# A nanobody against a Nodosilinea dehydratase

The surface covered by this nanobody lay on 4a-hydroxytetrahydrobiopterin dehydratase from an unclassified Nodosilinea. It took in a proline- and valine-rich stretch near the N-terminus, an adjoining strand with aromatic side chains, a glycine-containing loop leading into a helix, and the C-terminal tail.

Target sequence: MVMAVEPVLPPEWFYGDDGLVTVCQFDDFAATVEFVGQLVEPADRLGHHPDLAIAYNRLTIRLTTHDVGGVTDLDVALAKEISALQDGRCQSPAEP

Starting nanobody: QVKLQESGGGLVQPGGSLRLSCASSVPISSFLSMGWYRQAPGKQRELVAGILRRGGTYYADSVKGRFTISRDDAKNTVFLQMNSLTTEDTAVYYCNALLVEGRTLYEYWGQGTQVTVSS

Folding the sequences together gives this model.
């Protein structure tokens, strides 16, 4: 079945610098770390892990497949898993 | 508007070879990546091989050393050379492409081509 073209990922993800990126914000550092903990299961199950940067209550998530130098199906799959967990807390960063 | 058309499938004996082609209606240099997936009856669609615009390639473990993905930008075509085929390679093979427009990732699929490996 061929469908009309739709974005492959929910709108909190954007493509930049050979990666998929979202920025999540939480109430405090504890909530941020708790969310990072929630990422362990899907990342381990897929055998594919995100690049994470925490600045207090802000988490930047970057997905790329380092050994091939770009976005692969594993990055897309993990992005979908993260979107299912994020509950409105993540969004595309502002335009560069 | 983007159309992907696979060809080269067919019936082949175990140990044989086939070469699949995926022709694009737009320059393949515009895609972030292209790849091949396959789906056997009763199984989930799985990655076979992919090639990035910058040339990086990747393969499913089950096909490494037997299959080779390549591209020819002048022909707007991606190829999958399949050697040492076994019955476990029997599936419909789909061409896939990822396109970035602005900051958004889009995905396109071909209609598929049947590969059957049988005595």
């Amino acid at each position: 079945m061929v469908m009309a073209v739709e974005p492959v990922l929910p709108p909190e993800w954007f493509y930049g610098d050979d990666g998929l990126v979202t920025v999540c914000q939480f109430d405090d550092f504890a909530a941020t770390v708790e969310f990072v903990g929630q990422l362990v299961e899907p990342a381990d199950r897929l055998g594919h892990h995100p690049d994470l940067a925490i600045a207090y209550n802000r988490l930047t998530i970057r997905l790329t497949t380092h050994d091939v130098g770009g976005v692969t199906d594993l990055d897309v799959a993990l992005a979908k898993e993260i979107s299912a967990l994020q509950d409105g807390r993540c969004q595309s960063p502002a335009e560069p | 508007q983007v159309k992907l058309q696979e060809s080269g499938g067919g019936l082949v004996q175990p140990g044989g070879s086939l070469r699949l082609s995926c022709a694009s209606s737009v320059p393949i240099s515009s895609f972030l990546s292209m790849g091949w997936y396959r789906q056997a009856p009763g199984k989930q669609r799985e990655l076979v091989a992919g090639i990035l615009r910058r040339g990086g390639t990747y393969y499913a473990d089950s096909v490494k050393g037997r299959f080779t993905i390549s591209r020819d930008d002048a022909k707007n075509t991606v190829f999958l050379q399949m050697n040492s085929l076994t019955t476990e390679d029997t599936a419909v093979y789909y061409c896939n492409a990822l396109l970035v427009e602005g900051r958004t990732l889009y995905e396109y699929w071909g209609q598929g081509t049947q590969v059957t490996v049988s005595s």

Residues are numbered sequentially along each chain, without an antibody numbering scheme. None of these nanobodies was made or assayed; all structures and binding effects are predictions. Substitutions were always in the binder, and each mutant was built on and compared with the incumbent, the best design up to that point.

## CDR2 and the hydrophobic contacts of CDR1 and CDR3

The first mutant combined L52N and T57I in CDR2. L52 had rested against target V68 and G70, while T57 only grazed V68. On the matter of this pair, predicted binding suffered greatly, and no reliable complex emerged. A polar amide may have suited the valine and glycine surface poorly, but T57I could also have been responsible.

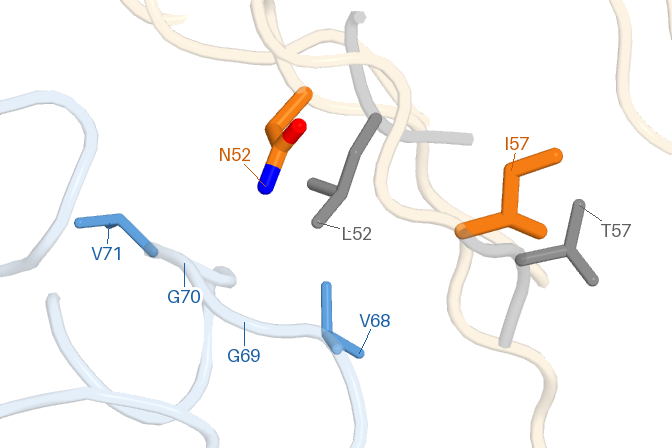
L52N and T57I near target V68 to V71, with old side chains gray, new ones orange and target residues blue. Throughout, dashed lines are the polar contacts of just the one model drawn; the text goes by what most predictions agree on, which may be fewer bonds.

L105I altered a CDR3 residue that lay against target V8 and hydrogen-bonded to it, backbone to backbone. The bottom line was poorer predicted binding. Isoleucine kept both interactions and reached target L9 and Y15, while binder L32 met target V71 and binder Y37 bonded to target D73. These gains did not explain the decline, though branching next to the backbone may have fitted awkwardly.

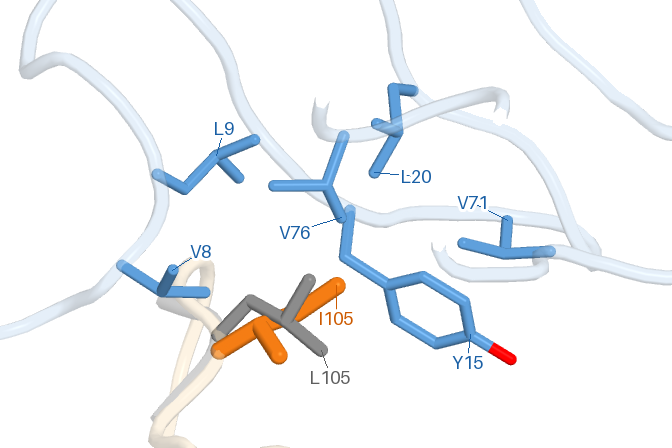
L105I beside target V8, L9 and Y15.

The next mutant paired L105I with L32F, replacing the leucine against target V8 and a CDR1 leucine against target Y15. Together they were predicted to impair binding severely, and the nanobody could not be placed with confidence. This was a steeper fall than with L105I alone, suggesting that phenylalanine added crowding.

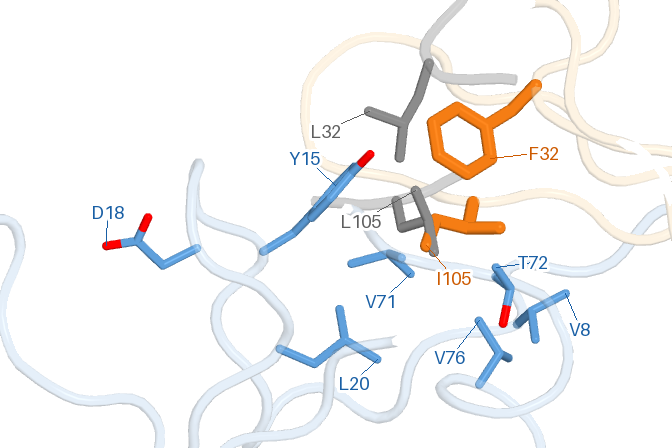
L105I and L32F among target V8, Y15, L20 and V71.

R103W replaced a CDR3 arginine that touched target F14 and E95, paired its backbone with Y15's, and hydrogen-bonded to the backbone of P93. The mutant's predicted affinity decreased sharply, with no dependable pose. A rigid indole may not have fitted where a slender, flexible side chain had reached toward the target's tail.

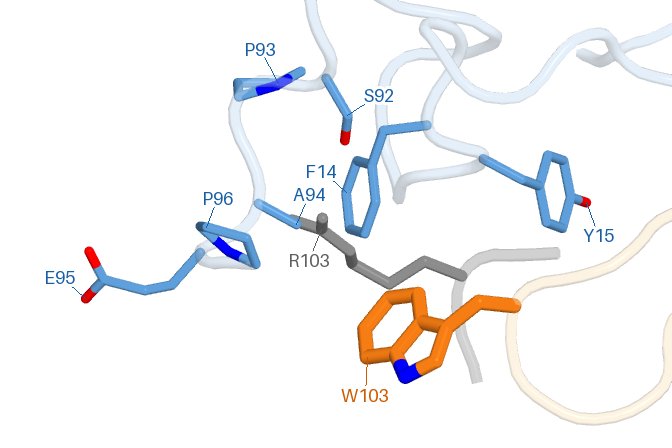
R103W near target F14, Y15, P93 and E95.

## The tyrosine beside the target's loop

Y58A removed a CDR2 ring that had lain against target V68 and T72. On the matter of this substitution, modelled binding suffered badly. The pose became uncertain, plausibly because a methyl group could not cover that surface.

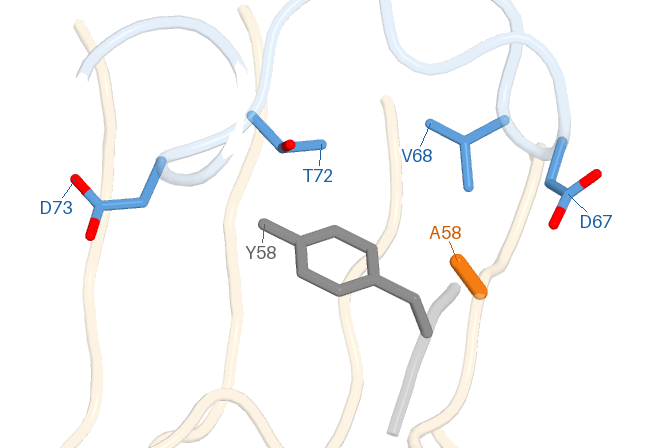
Y58A beside target V68 and T72.

Y58K put a long, charged side chain in place of the same ring over target V68 and T72. The bottom line was much poorer predicted binding, again without a credible complex. Length and positive charge apparently could not stand in for a broad, flat face, even with target aspartates nearby.

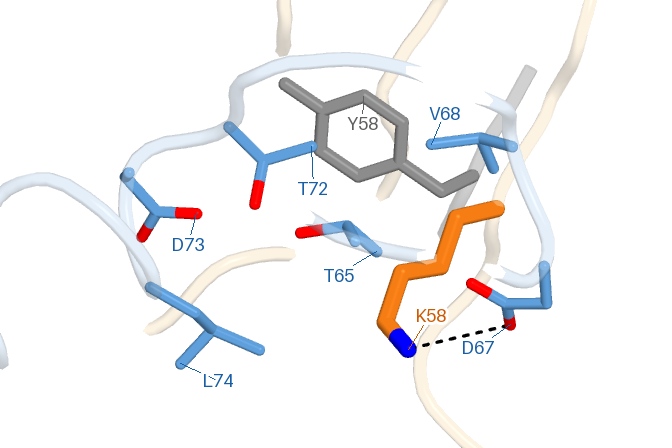
Y58K near target D67, V68, T72 and D73.

## CDR3 and the edges of the site

E107Y changed a glutamate that leaned on target V8. It was predicted to impair binding greatly, and no trustworthy arrangement was found. The contacts offered no clear reason, although the ring may have been too bulky.

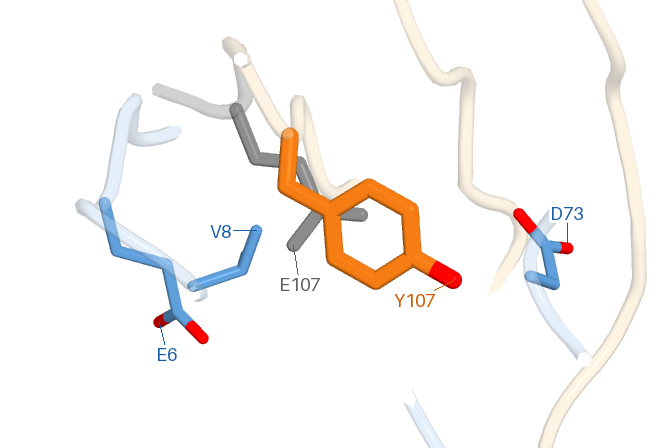
E107Y near target E6, V8 and D73.

Y106W enlarged a ring that spanned target V5, E6 and P7. This mutant's computed affinity decreased. Tryptophan retained E6 and P7 but lost V5, so tyrosine seemed the better match for this extended stretch.

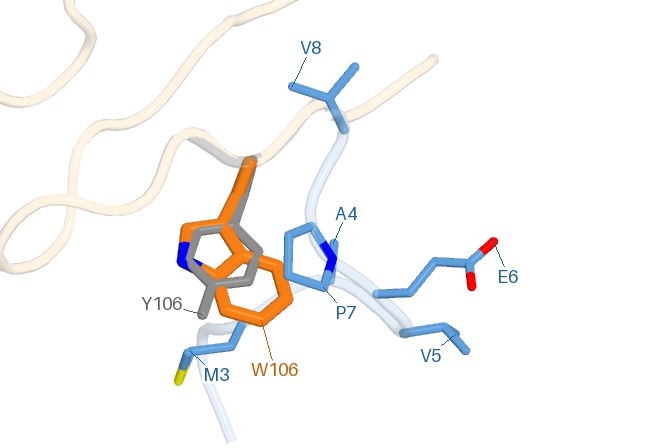
Y106W along target V5, E6 and P7.

L32W came with Y108I, at positions that had touched target Y15 and V5, respectively. On the matter of this pair, predicted binding suffered heavily, and the pose was unreliable. Crowding at binder position 32 was plausible, but so was the cost of losing the tyrosine against V5.

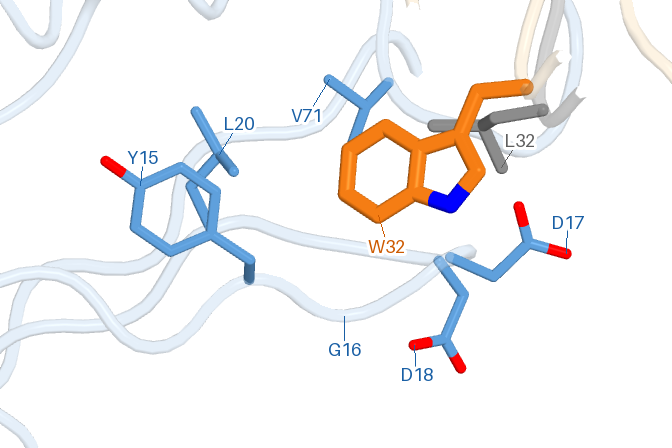
L32W near target Y15, D18, L20 and V71.

R54N and R103G removed two arginines. R54 had formed a salt bridge with target D18, and R103 had contacted target F14, Y15, P93 and E95. The bottom line was essentially unaffected predicted binding, and the incumbent stayed.

N54 hydrogen-bonded to the backbone of target V68 and G69, while G103 kept only the backbone bond to Y15. The new bonds may have offset the losses. Either way, R103's side chain was dispensable in this combination, which pointed to bulk as the likelier trouble with tryptophan.

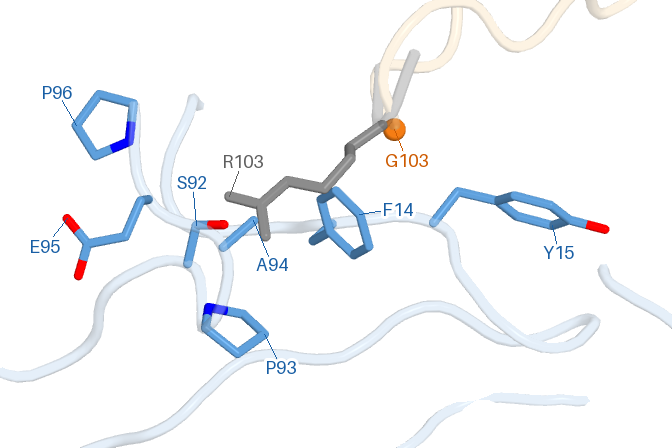
R103G near target F14, Y15, P93 and E95.

## CDR1 and the target's backbone

S33N was paired with L99R. S33 in CDR1 had only brushed target V71, and L99 in CDR3 made no lasting contact. The pair was predicted to improve binding, and this mutant became the incumbent.

N33 hydrogen-bonded to the backbone of target V71, and binder L52 extended its contact to target G69. R99 still had no persistent partner. Asparagine's extra reach over serine offered a reasonable explanation, but neither substitution was tried alone.

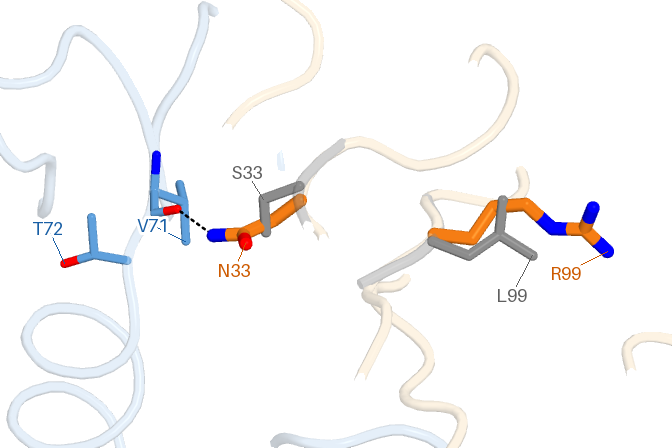
S33N and L99R with target V71 and T72.

N33R and L105V then replaced the asparagine bonded to target V71 and the leucine against target V8. The mutant's predicted affinity decreased steeply.

R33 traded the V71 bond for a salt bridge with target D73, while V105 kept its V8 interactions and added target Y15. Elsewhere, binder Y37 bonded to target D73, and binder R53 and R54 engaged target D17. However, binder L52, V100 and R103 lost touch with target G69, Y15 and F14, respectively. The new polar contacts may have come at the expense of close packing, though the blame could not be assigned to one substitution.

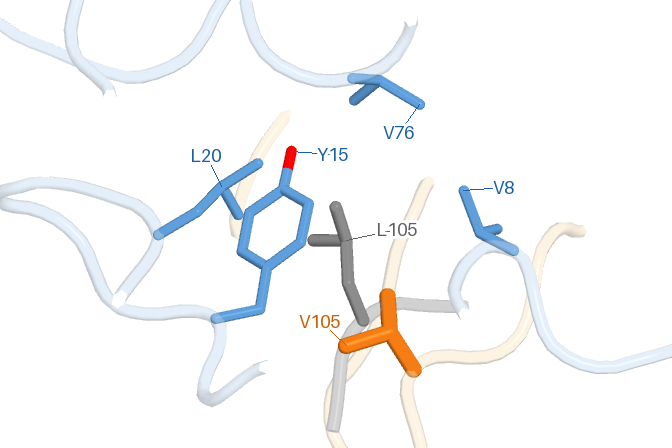
L105V among target V8, Y15, L20 and V76.

L32F was next combined with T104R. In the incumbent, L32 touched target Y15 and V71, and T104 in CDR3 touched target P7. On the matter of this pair, computed binding suffered.

F32 kept the leucine's partners. R104 retained target P7, added P11 and hydrogen-bonded to the backbone of L9, but binder L52 lost target G69. The larger ring may have nudged the nanobody away from that loop.

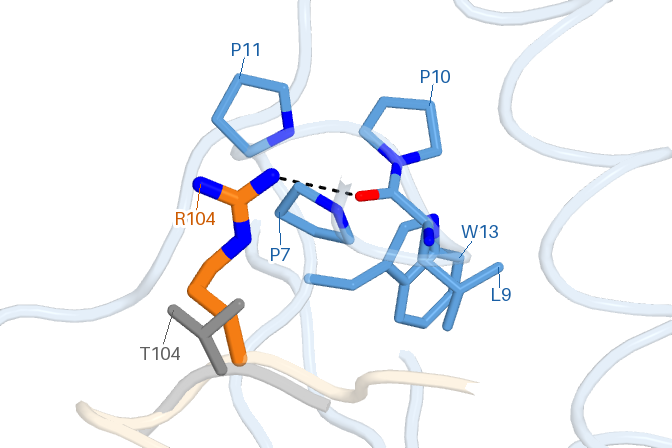
T104R, from the mutant also carrying L32F, near target P7, L9 and P11.

## The CDR3 tip and the CDR2 patch

T104R was then made alone, replacing the threonine against target P7. The bottom line was improved predicted binding, and the substitution was carried forward.

Arginine again lay along target P7 and P11 and bonded to the L9 backbone, this time with the G69 contact intact. Its long aliphatic stem likely suited the prolines, and its polar end the exposed backbone. The comparison also identified L32F as the liability in the preceding mutant.

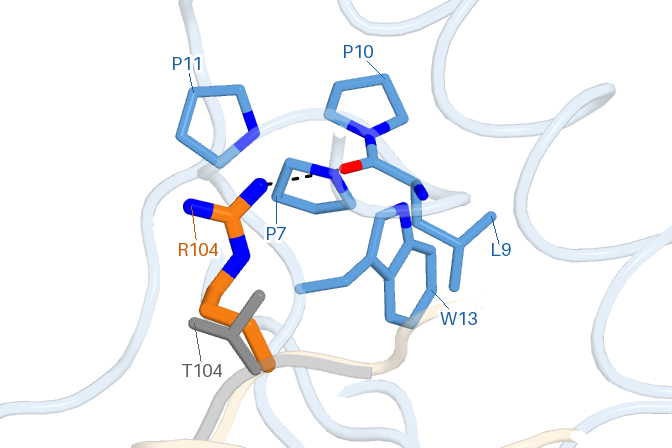
T104R alone beside target P7, L9, P10 and P11.

Y58S kept a hydroxyl but removed the ring against target V68 and T72. It was predicted to weaken binding greatly. Serine held no stable contact, and binder L52 lost target G70. As with alanine and lysine, the missing ring seemed to be the problem, and it may also have supported the neighboring leucine's packing.

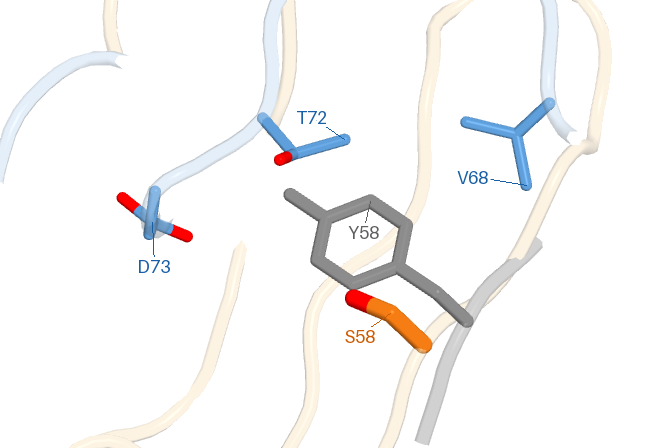
Y58S near target V68, T72 and D73.

G102R changed a CDR3 glycine that had no regular contact with the target. The mutant's predicted affinity increased, making it the new incumbent. R102 had no consistent partner either, but binder R104 now reached target F14. The effect was presumably indirect, through loop shape or general attraction to an acidic target.

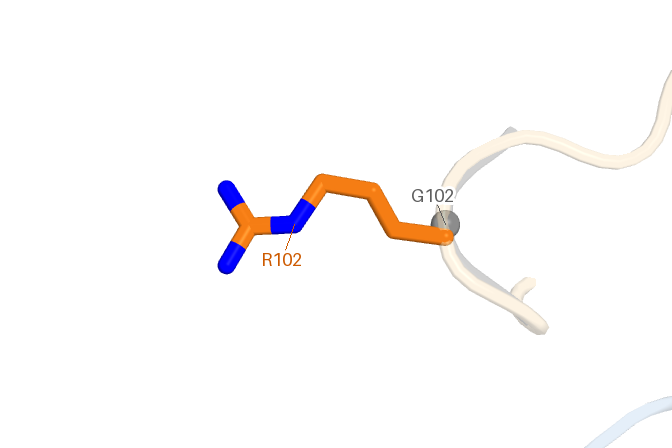
G102R, with no target residue close enough to be drawn.

L52Y and R103F introduced two aromatic rings. L52 had covered target V68, G69 and G70. R103 had touched target F14 and E95, with a backbone bond to Y15 and, by this stage, a salt bridge to E95. On the matter of this pair, predicted binding suffered severely, and no convincing pose remained. The result echoed R103W, but crowding by Y52 could equally have contributed.

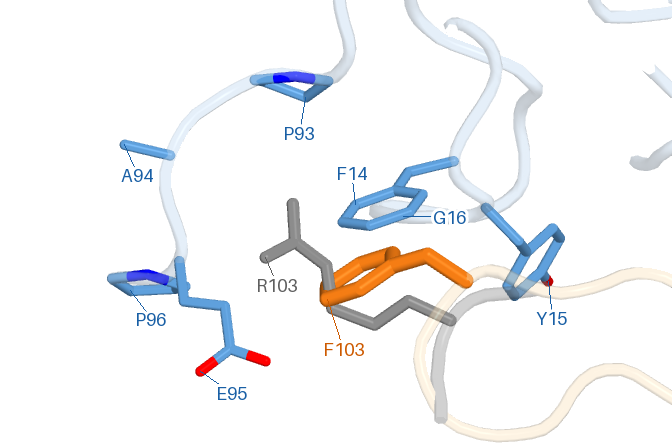
R103F, laid onto the earlier design's pose, near target F14, Y15 and E95.

## The whole interface

The best design carried S33N, L99R, G102R and T104R. It had a confidently modelled interface and was predicted to bind far better than the starting nanobody.

Final nanobody: QVKLQESGGGLVQPGGSLRLSCASSVPISSFLNMGWYRQAPGKQRELVAGILRRGGTYYADSVKGRFTISRDDAKNTVFLQMNSLTTEDTAVYYCNALRVERRRLYEYWGQGTQVTVSS

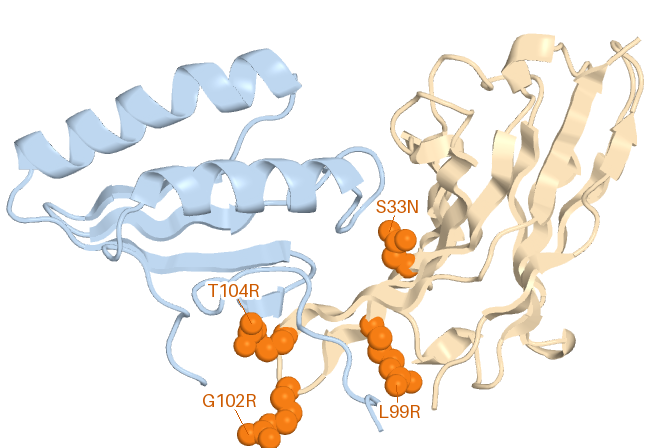
The final complex, with the target pale blue, the binder pale orange and the side chains that differ from the start as orange spheres.

## What this target wants from a binder

The predictions favored a CDR3 that followed the target's N-terminal stretch, with backbone bonds from binder position 105 to target V8 and from position 103 to target Y15. They preferred arginine at binder position 104 against the prolines, leucine at 105, tyrosine at 106 and glutamate at 107. Arginine at 102 was predicted to help without a steady contact of its own.

Along target V68 to T72, the predictions favored the binder's Y58 ring, with L52 beside it and a leucine rather than a larger ring at 32. N33 suited the target's V71 backbone, although its benefit was never separated from that of R99, just as L52 was never changed alone.

They argued against small or charged replacements at binder position 58, aromatics at 32, 103 and 107, tryptophan at 106, and beta-branched residues at 105, with some of that evidence coming from double mutants. Extra contacts, even salt bridges, did not guarantee better predicted binding. The favored designs kept the existing packing and added hydrogen bonds to the target's backbone.